The target was a YolD-like protein from Bacillaceae.

Target sequence: MVNDRGSIKWTSLMLPEHVELLRGIHESNKKVTKPILDEQEIEHINQQLIHADEQGSTIEVSVYEDGIIQKYSGSVQINKMEKTIKLNRHTFSFENILSVE

Starting antibody Fv, with heavy (HC) and light (LC) variable domains each numbered sequentially: VH: DVQLQESGPSLVKPSQTLSLTCSVTGDSSLFPIWSWIRKFPGNRLEYMGYVHEFYPSRYNPSLKSRISITRDTSKNQYYLDLNSVTTEDTATYYCANNARVYWGQGTLVTVSA VL: DIVLTQSPATLSVTPGNSVSLSCRASQSISSYLHWYQQKSHESPRLLIKFASTLMSGIPSRFSGSGSGTDFTLSINSVETEDFGMYFCQQSYSYPVTFGGGTKLEIK

Computed backbone of the complex, before any changes:
């Protein structure tokens, strides 16, 4: 029951104040289980990435990597064939993107 | 433009499996989400579940082990299987894409003896 | 499951007048509420996502407001093409649920 809309609720917990709270609880960089995104959250990410790519906007993404959730910012380049995005020098698979702002 | 078309039988006998196909064209989503929704007589809508390329499928608990939603990416099709149907499963079945932004035209399935 | 209660069940209006349709959630759903229109013999069409975001291609006479438990769909100067069923849908808690609908009909 913790994750009824786990991806939306954890995305709400990824607001600046919630990020600080989570860091206080997990100060040892403890690994977390990959959040399960709700379909509305997945569609929101889809639309935000396409829009940002079309407009050349700077975005912030939360990414799941090896048990750790981290944030990256930059201009996005989408590679549909490889199913990845590139932000500056970093490349991420679509499936590991948890939120876009 | 994304277009969806449901296909399958319009009449199914009780205790059989209802099987429907959704054919999709024109979708350019990075993260396509394929779902099924049904509308009962009396205008009640029920979300049935979804399938996704990367994430595990998720089903309405009310349907439990009776439901399976699968996909065939080579055909741009996805499928609904609903086991052990009763007359209470009589409804118009819609396939939907990308968190219900796009819908098929719907297909009426009647369950009767 | 989160129950969405729509009111009124039927709303009769003369074209040109404005209306408001209500959707109330059984618990707070933040702004994770969406509005659909379904005309006779057609598929539902998403009008508004996340309580207030109008979808591309939807006339500006449609608007949405609210958060928490109380949500409103407003239609300014109803046109004849607007008659039909309106459903709210929440995406806050699984499973996704829909309201019972409001029928907008000509007076």
């Amino acid at each position: 029951m913790v994750n009824d809309r786990g991806s939306i609720k954890w995305t709400s917990l990824m607001l600046p104040e919630h990020v600080e709270l989570l860091r206080g609880i997990h100060e040892s960089n403890k690994k977390v289980t990959k959040p399960i995104l709700d379909e509305q959250e997945i569609e929101h990410i889809n639309q935000q990435l396409i829009h940002a790519d079309e407009q050349g906007s700077t975005i912030e993404v939360s990414v799941y990597e090896d048990g750790i959730i981290q944030k990256y910012s930059g201009s996005v380049q989408i590679n549909k064939m490889e199913k990845t995005i590139k932000l500056n020098r970093h490349t991420f698979s679509f499936e590991n993107i948890l939120s876009v702002e | 433009d994304v277009q969806l078309q449901e296909s399958g039988p319009s009449l199914v006998k009780p205790s059989q499996t209802l099987s429907l196909t959704c054919s999709v064209t024109g979708d350019s989503s990075l993260f396509p989400i394929w779902s099924w929704i049904r509308k009962f007589p009396g205008n009640r809508l029920e979300y049935m579940g979804y399938v996704h390329e990367f994430y595990p499928s998720r089903y309405n608990p009310s349907l439990k082990s009776r439901i399976s939603i699968t996909r065939d990416t080579s055909k741009n099709q996805y499928y609904l299987d609903l086991n052990s149907v009763t007359t209470e499963d009589t409804a118009t079945y819609y396939c939907a894409n990308n968190a219900r932004v796009y819908w098929g035209q719907g297909t009426l399935v009647t369950v009767s003896a | 499951d989160i129950v969405l209660t729509q009111s009124p069940a039927t709303l009769s209006v003369t074209p040109g007048n404005s209306v408001s349709l209500s959707c109330r959630a059984s618990q707070s759903i933040s702004s994770y509420l969406h509005w659909y229109q379904q005309k006779s013999h057609e598929s539902p069409r998403l009008l508004i996502k996340f309580a207030s975001t109008l979808m591309s291609g939807i006339p500006s006479r449609f608007s949405g407001s609210g958060s928490g438990t109380d949500f409103t769909l407003s239609i300014n100067s109803v046109e004849t093409e607007d008659f039909g069923m309106y459903f709210c849908q929440q995406s806050y808690s699984y499973p996704v649920t829909f309201g019972g609908g409001t029928k907008l009909e000509i007076k």

All the structures and binding effects described here were computed, and none was measured.

The first step was HC N98L/LC Y32N, and it was predicted to improve binding. In CDR-H3, HC N98 had rested against the target's E43, whereas the leucine only grazed E39. (Contact partners without a chain label are always the target's.) In CDR-L1, LC Y32 had brushed R5 and S12, and the asparagine found no lasting partner. The pose shifted, too: HC F31 left I42, I45 and N46 for K80 and K83, and HC S35 gained a hydrogen bond to E39. Neither mutation could be credited alone, and the pair became the baseline.

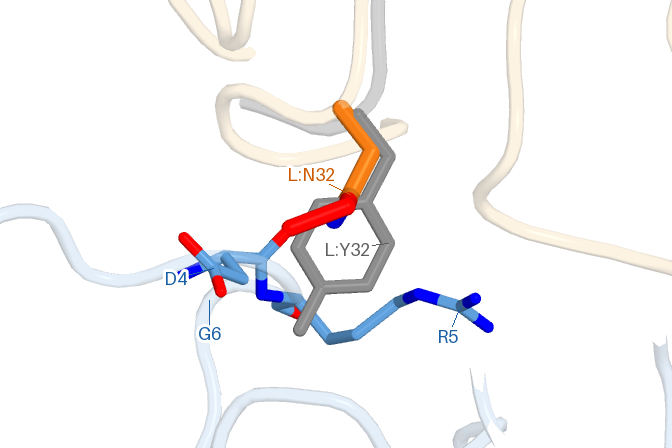
LC Y32N near target D4, R5 and G6, with the old binder laid onto the new pose (old side chain gray, new orange, target residues blue). In every panel, a dashed line is a polar contact in that particular model; the text counts only contacts that most of the models share.

Next came HC F54Y, in CDR-H2, and the predicted effect was negative. The phenylalanine lay against F94 and E95. Tyrosine kept both and reached K83, while HC F31 traded K83 for N46. That exchange offered no clear reason for the loss, and the baseline stood.

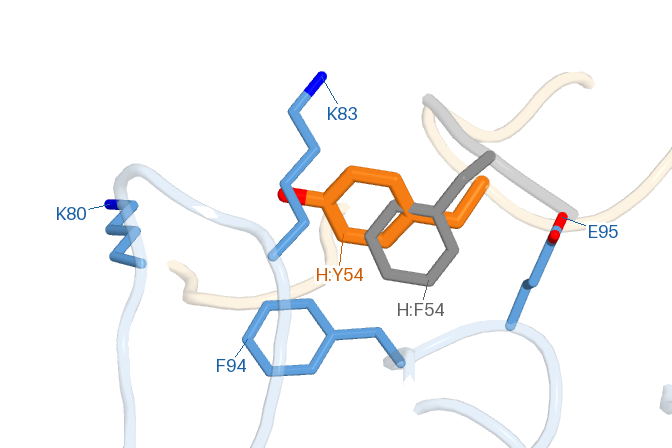
HC F54Y with target K80, K83, F94 and E95.

HC Y55L/LC Y92D was predicted to destabilize the complex. In CDR-H2, HC Y55 had spanned L37, I42 and E95, and the smaller leucine missed L37. In CDR-L3, LC Y92 had leaned on P16, but aspartate, a poor match for nonpolar surface, only skimmed L15 and P16. LC S91 also lost its hydrogen bond to Q40, and HC R71 came near the like-charged K83. Any of these could have contributed, and the pair was dropped.

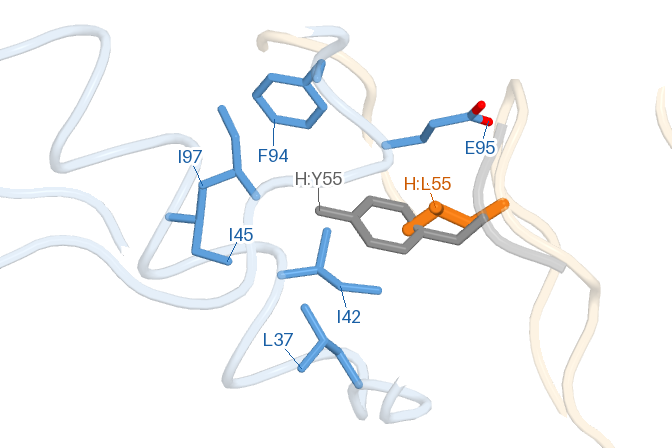
HC Y55L with target L37, I42, I45, F94, E95 and I97.

LC Y92F left predicted binding essentially unchanged. Phenylalanine met P16 just as tyrosine had, suggesting that the hydroxyl added little there. The baseline kept its tyrosine.

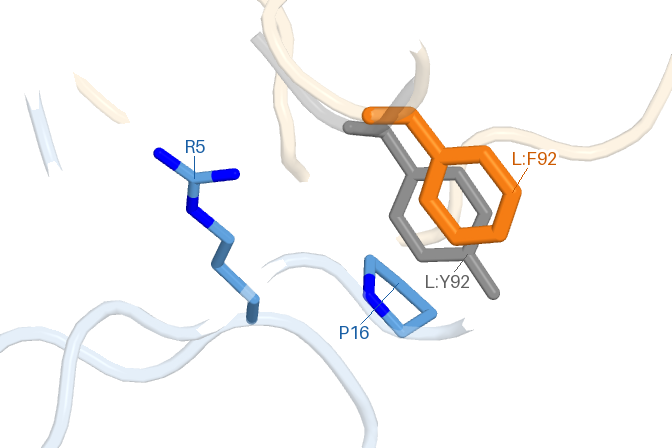
LC Y92F with target R5 and P16.

Two residues along, LC Y94S gave a predicted loss. The tyrosine had lain against D38, while serine, probably too short to reach it, made only a glancing contact with L15. HC L98 picked up contact and a backbone hydrogen bond with E39, but that did not compensate, and the tyrosine stayed.

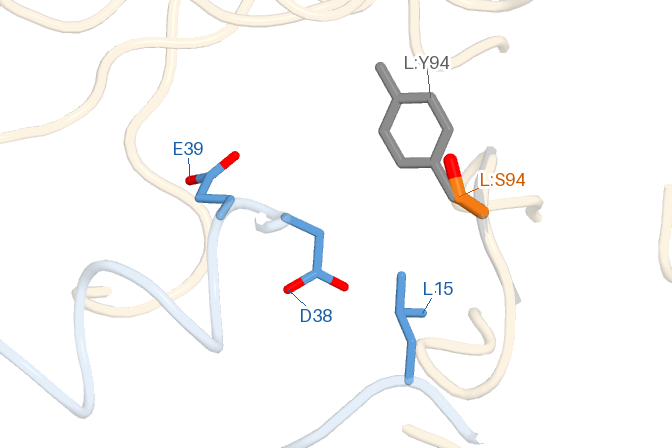
LC Y94S with target L15, D38 and E39.

Back in CDR-H3, HC A99P was predicted to stabilize the complex. Alanine had touched only E43, whereas the proline ring met E39, Q40 and E43 along a target helix. The neighboring HC L98 gained a backbone hydrogen bond to E39, although HC Y47 lost its side-by-side contact with that residue. Broader coverage, and perhaps a stiffer loop, plausibly helped in this setting. Proline joined the baseline.

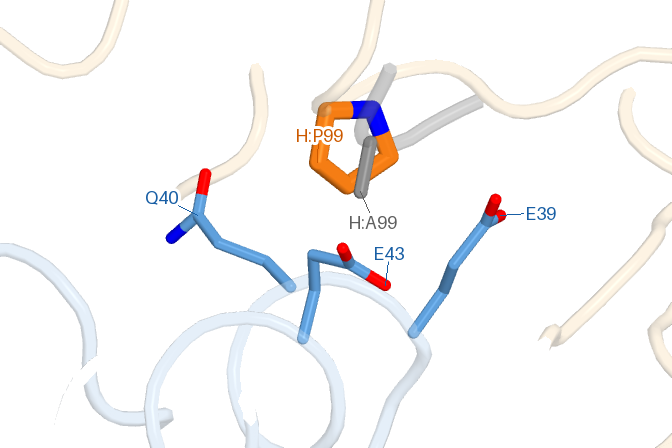
HC A99P with target E39, Q40 and E43.

For HC I33V, in CDR-H1, the predicted effect was positive. Valine preserved the isoleucine's contacts with E39 and I42 and added E43, including a backbone hydrogen bond, while HC Y55 reached F94. The shorter side chain may have let the loop settle closer to the helix. It was carried forward.

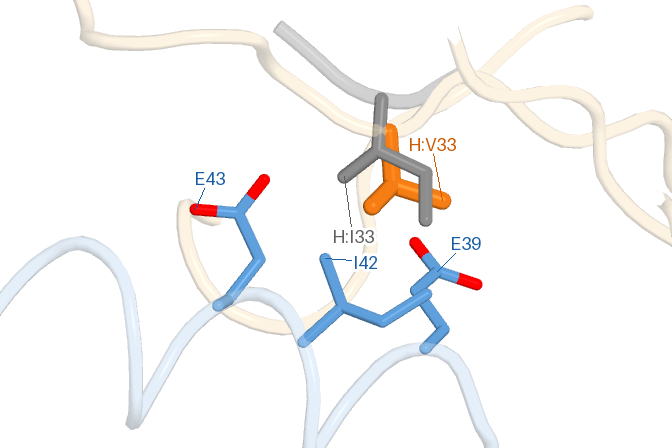
HC I33V with target E39, I42 and E43.

HC F54Y was then tried on this newer baseline, where it was predicted to impair binding. Both rings lay against K83, F94 and E95, so the contacts did not explain the difference. Phenylalanine was retained.

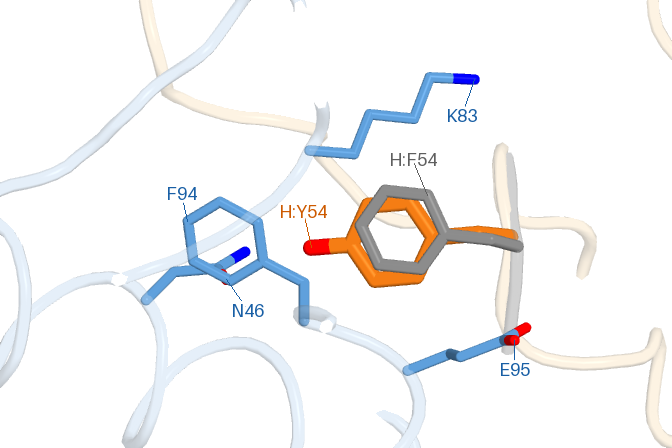
HC F54Y with target N46, K83, F94 and E95.

The reversion LC N32Y brought a predicted loss. By now the asparagine was hydrogen-bonded to the backbone of S12. Tyrosine kept that bond, added another to the backbone of L13 and rested on S12. However, HC Y55 lost F94 and LC Y94 lost L15, so the larger residue may have gained locally at a cost elsewhere. Asparagine stayed.

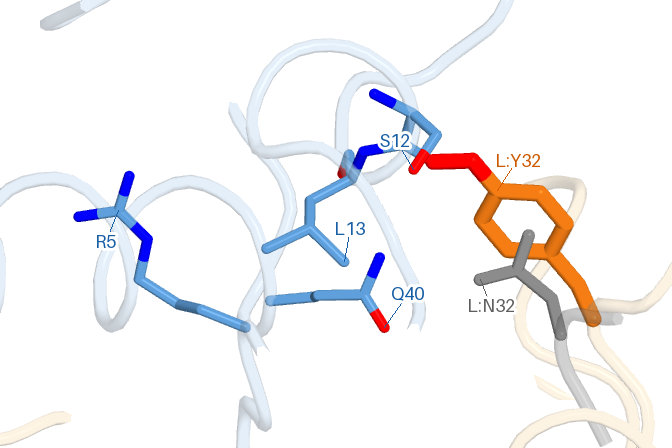
LC N32Y with target R5, S12, L13 and Q40.

The next step combined HC P32N/S35P with LC S30R/Y92F, and the predicted effect was strongly negative. Beforehand, HC P32 had grazed E43 and N46, HC S35 had hydrogen-bonded to E39, LC S30 had lacked a regular partner, and LC Y92 had met P16. Afterwards, the antibody could not be placed reliably on the target. LC Y92F had been neutral alone, which turned suspicion to the others. Proline at HC 35 would remove the hydroxyl facing E39 and could distort the backbone, but it was not tested separately. The set was discarded.

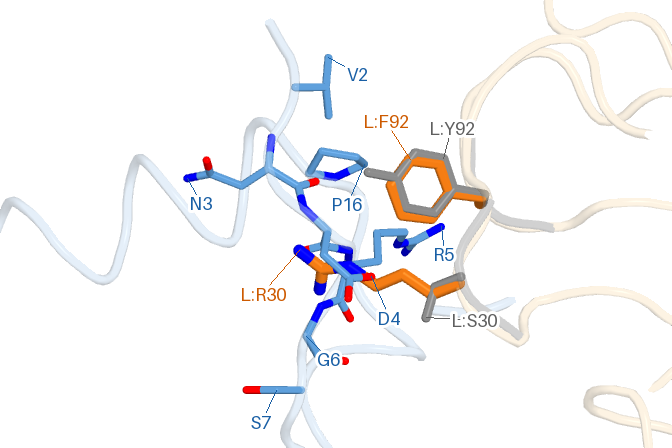
LC Y92F and S30R, laid onto the earlier design's pose, with target residues V2 to S7 and P16.

LC S31N, in CDR-L1, was predicted to destabilize the complex. Neither residue held a consistent contact with the target, which left the result unexplained. Serine was kept.

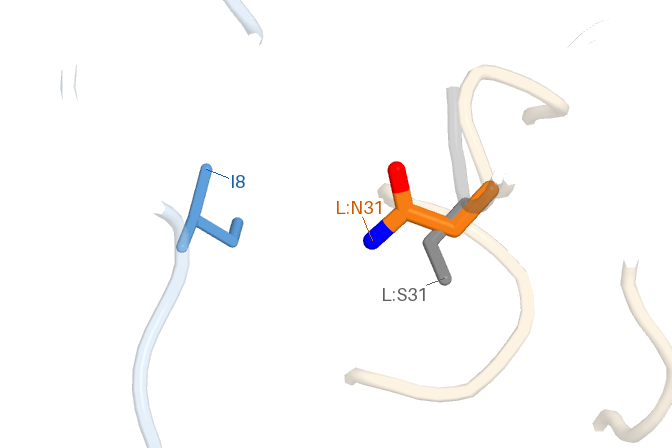
LC S31N with target I8.

Then came HC H52A/F54Y/P56A/P99A, a predicted gain. Alanine at HC 52 largely gave up the histidine's contact with I42, tyrosine at HC 54 kept K83, F94 and E95, and HC 56 stayed clear of the target. Alanine at HC 99 retained only E43. Meanwhile, HC F31 left K80 for I45, N46 and L49, a more hydrophobic setting for its ring, and HC Y55 lost its side-by-side contacts with F94 and E95.

This set included a mutation that had twice been unfavorable alone, and it undid one that had been favorable. Perhaps the reshaped CDR-H2 changed what suited those positions, though no single mutation could be credited. All four entered the baseline.

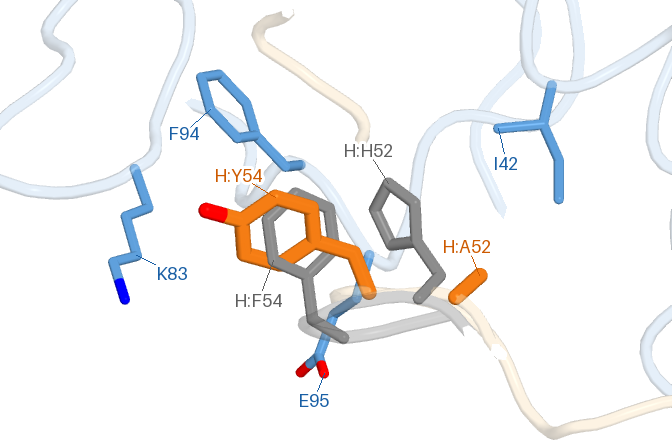
HC F54Y and H52A with target I42, K83, F94 and E95.

HC Y50F/R100N had no appreciable predicted effect. In CDR-H2, HC Y50 had touched L37, D38 and I42 and hydrogen-bonded to the L37 backbone. Phenylalanine, lacking the hydroxyl, lay against D38, E39 and I42. In CDR-H3, the salt bridge from HC R100 to E43 became a hydrogen bond from asparagine. The substitute contacts apparently sufficed, but the baseline stood.

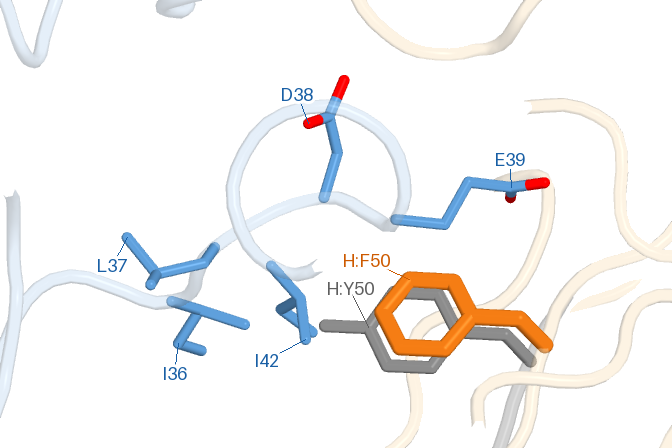
HC Y50F with target I36, L37, D38, E39 and I42.

With LC N32Y/Y94Q, predicted binding again stayed about level. LC N32 had by then moved to R5, touching it and bonding to its backbone, and tyrosine met D4 instead. Glutamine at LC 94 preserved the D38 contact that serine had lost, hinting that reach mattered more than aromaticity. HC Y50 lost its fit against L37 and I42. The pair was not adopted.

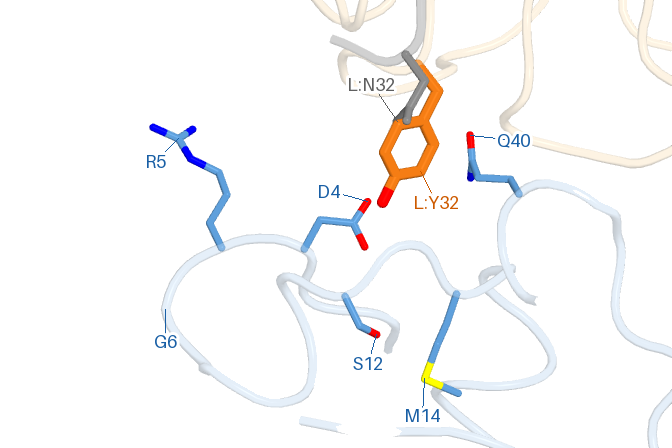
LC N32Y with target D4, R5, G6, S12, M14 and Q40.

LC I29T was predicted to be neutral. This CDR-L1 position had no lasting target contact either way. LC N32 switched from R5 to the S12 backbone and LC S91 lost its bond to R5, suggesting that the hold on R5 was dispensable. Isoleucine remained.

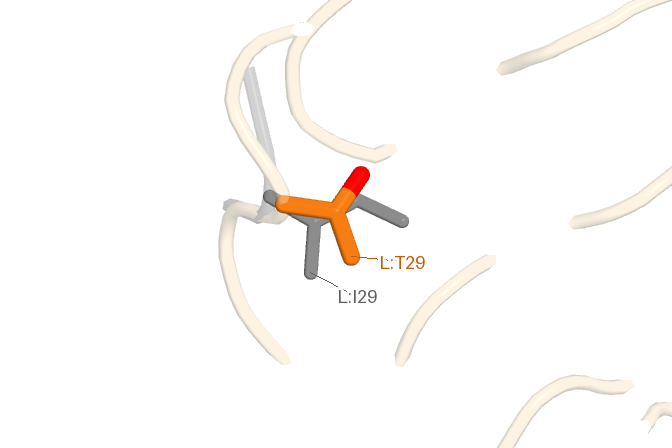
LC I29T, with no target residue close enough to draw.

In CDR-L3, LC V96I produced neither a predicted gain nor a loss. Neither side chain engaged the target, and a new contact between HC L98 and E39 made no evident difference. Valine stayed.

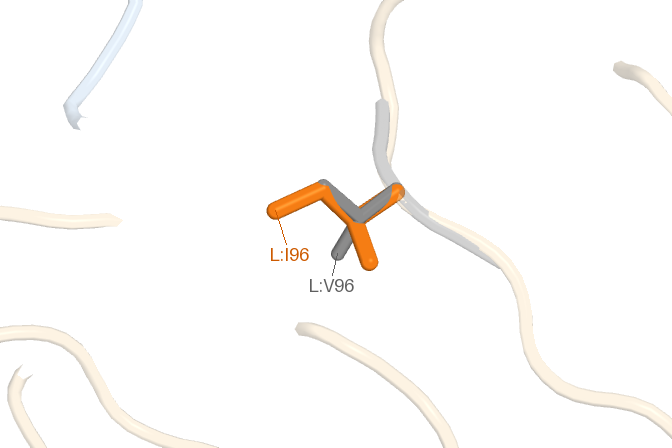
LC V96I, with no target residue close enough to draw.

HC F31L also left predicted binding much as it was. Leucine kept I45, N46, F94 and the backbone hydrogen bond to N46. It lost L49, which HC L30 took over, and the light chain's hold on R5 loosened again. A bulky aliphatic residue seemed to serve about as well as a ring, and the baseline was unchanged.

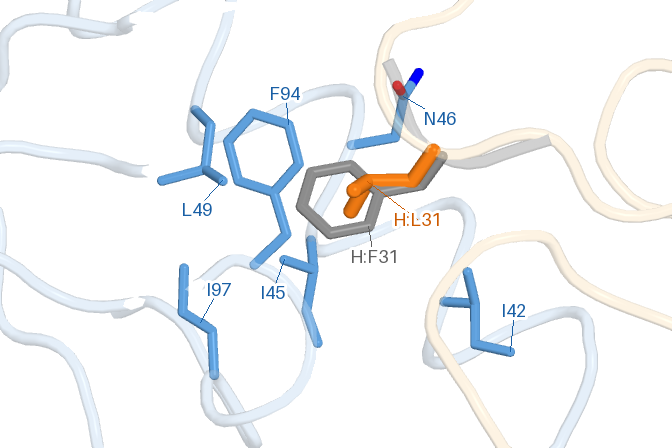
HC F31L with target I42, I45, N46, L49, F94 and I97.

HC Y54F/LC N32Y was predicted to impair binding severely. Phenylalanine kept the tyrosine's partners, K83, F94 and E95, while the new LC Y32 gave up R5 and scarcely reached D4. HC Y50 slipped off L37, and HC F31 gained I42. Since LC N32Y had been tolerated alongside LC Y94Q, the HC 54 hydroxyl may have become valuable in the reshaped loop. However, neither mutation was tried alone on this baseline, and the contacts did not account for so large a loss. Both were rejected.

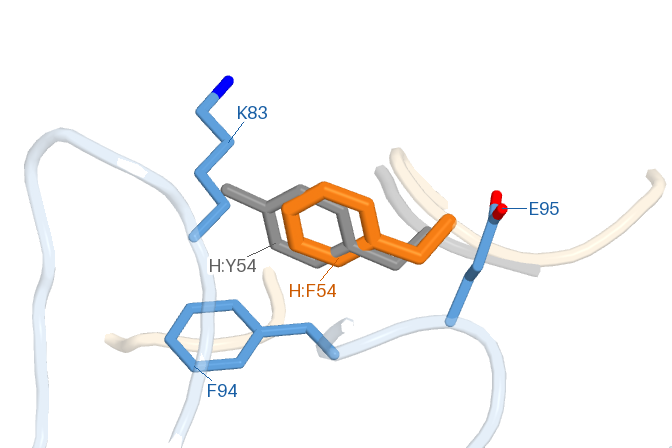
HC Y54F with target K83, F94 and E95.

The best design was therefore the baseline set by the four-mutation heavy-chain step. It differed from the start by HC I33V/H52A/F54Y/P56A/N98L and LC Y32N, and showed a large predicted gain with a confidently modelled interface.

Final sequences: VH: DVQLQESGPSLVKPSQTLSLTCSVTGDSSLFPVWSWIRKFPGNRLEYMGYVAEYYASRYNPSLKSRISITRDTSKNQYYLDLNSVTTEDTATYYCANLARVYWGQGTLVTVSA VL: DIVLTQSPATLSVTPGNSVSLSCRASQSISSNLHWYQQKSHESPRLLIKFASTLMSGIPSRFSGSGSGTDFTLSINSVETEDFGMYFCQQSYSYPVTFGGGTKLEIK

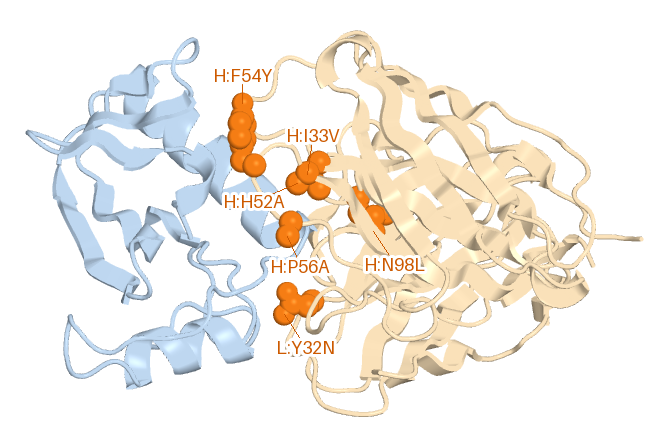
The final complex, with the target pale blue, the binder pale orange and the side chains that differ from the start as orange spheres.

So what did this target want from a binder? The predictions favored close coverage of the helix running from E39 to I50. Hydrophobic residues at HC 30 and 31 covered I45, L49, I50, I78 and F94 and made backbone bonds to N46, and a compact valine at HC 33 sat against E39 and I42. The helix's acidic residues took polar partners: the hydroxyls of HC S35 and Y47 for E39, and a hydrogen-bond donor at HC 100, not necessarily charged, for E43.

Around that core, the favored designs had aromatic rings at HC 50 and 55 against L37 and I42, and at HC 54 against K83, F94 and E95. The choice of phenylalanine or tyrosine at HC 54, like that of proline or alanine at HC 99, appeared to depend on the surrounding sequence. On the light chain, the predictions favored a ring at LC 92 against P16, enough length at LC 94 to reach D38, and asparagine as the safer choice at LC 32. They argued against serine at LC 94, asparagine at LC 31, removing the HC 55 and LC 92 rings together and, more tentatively, moving prolines around CDR-H1.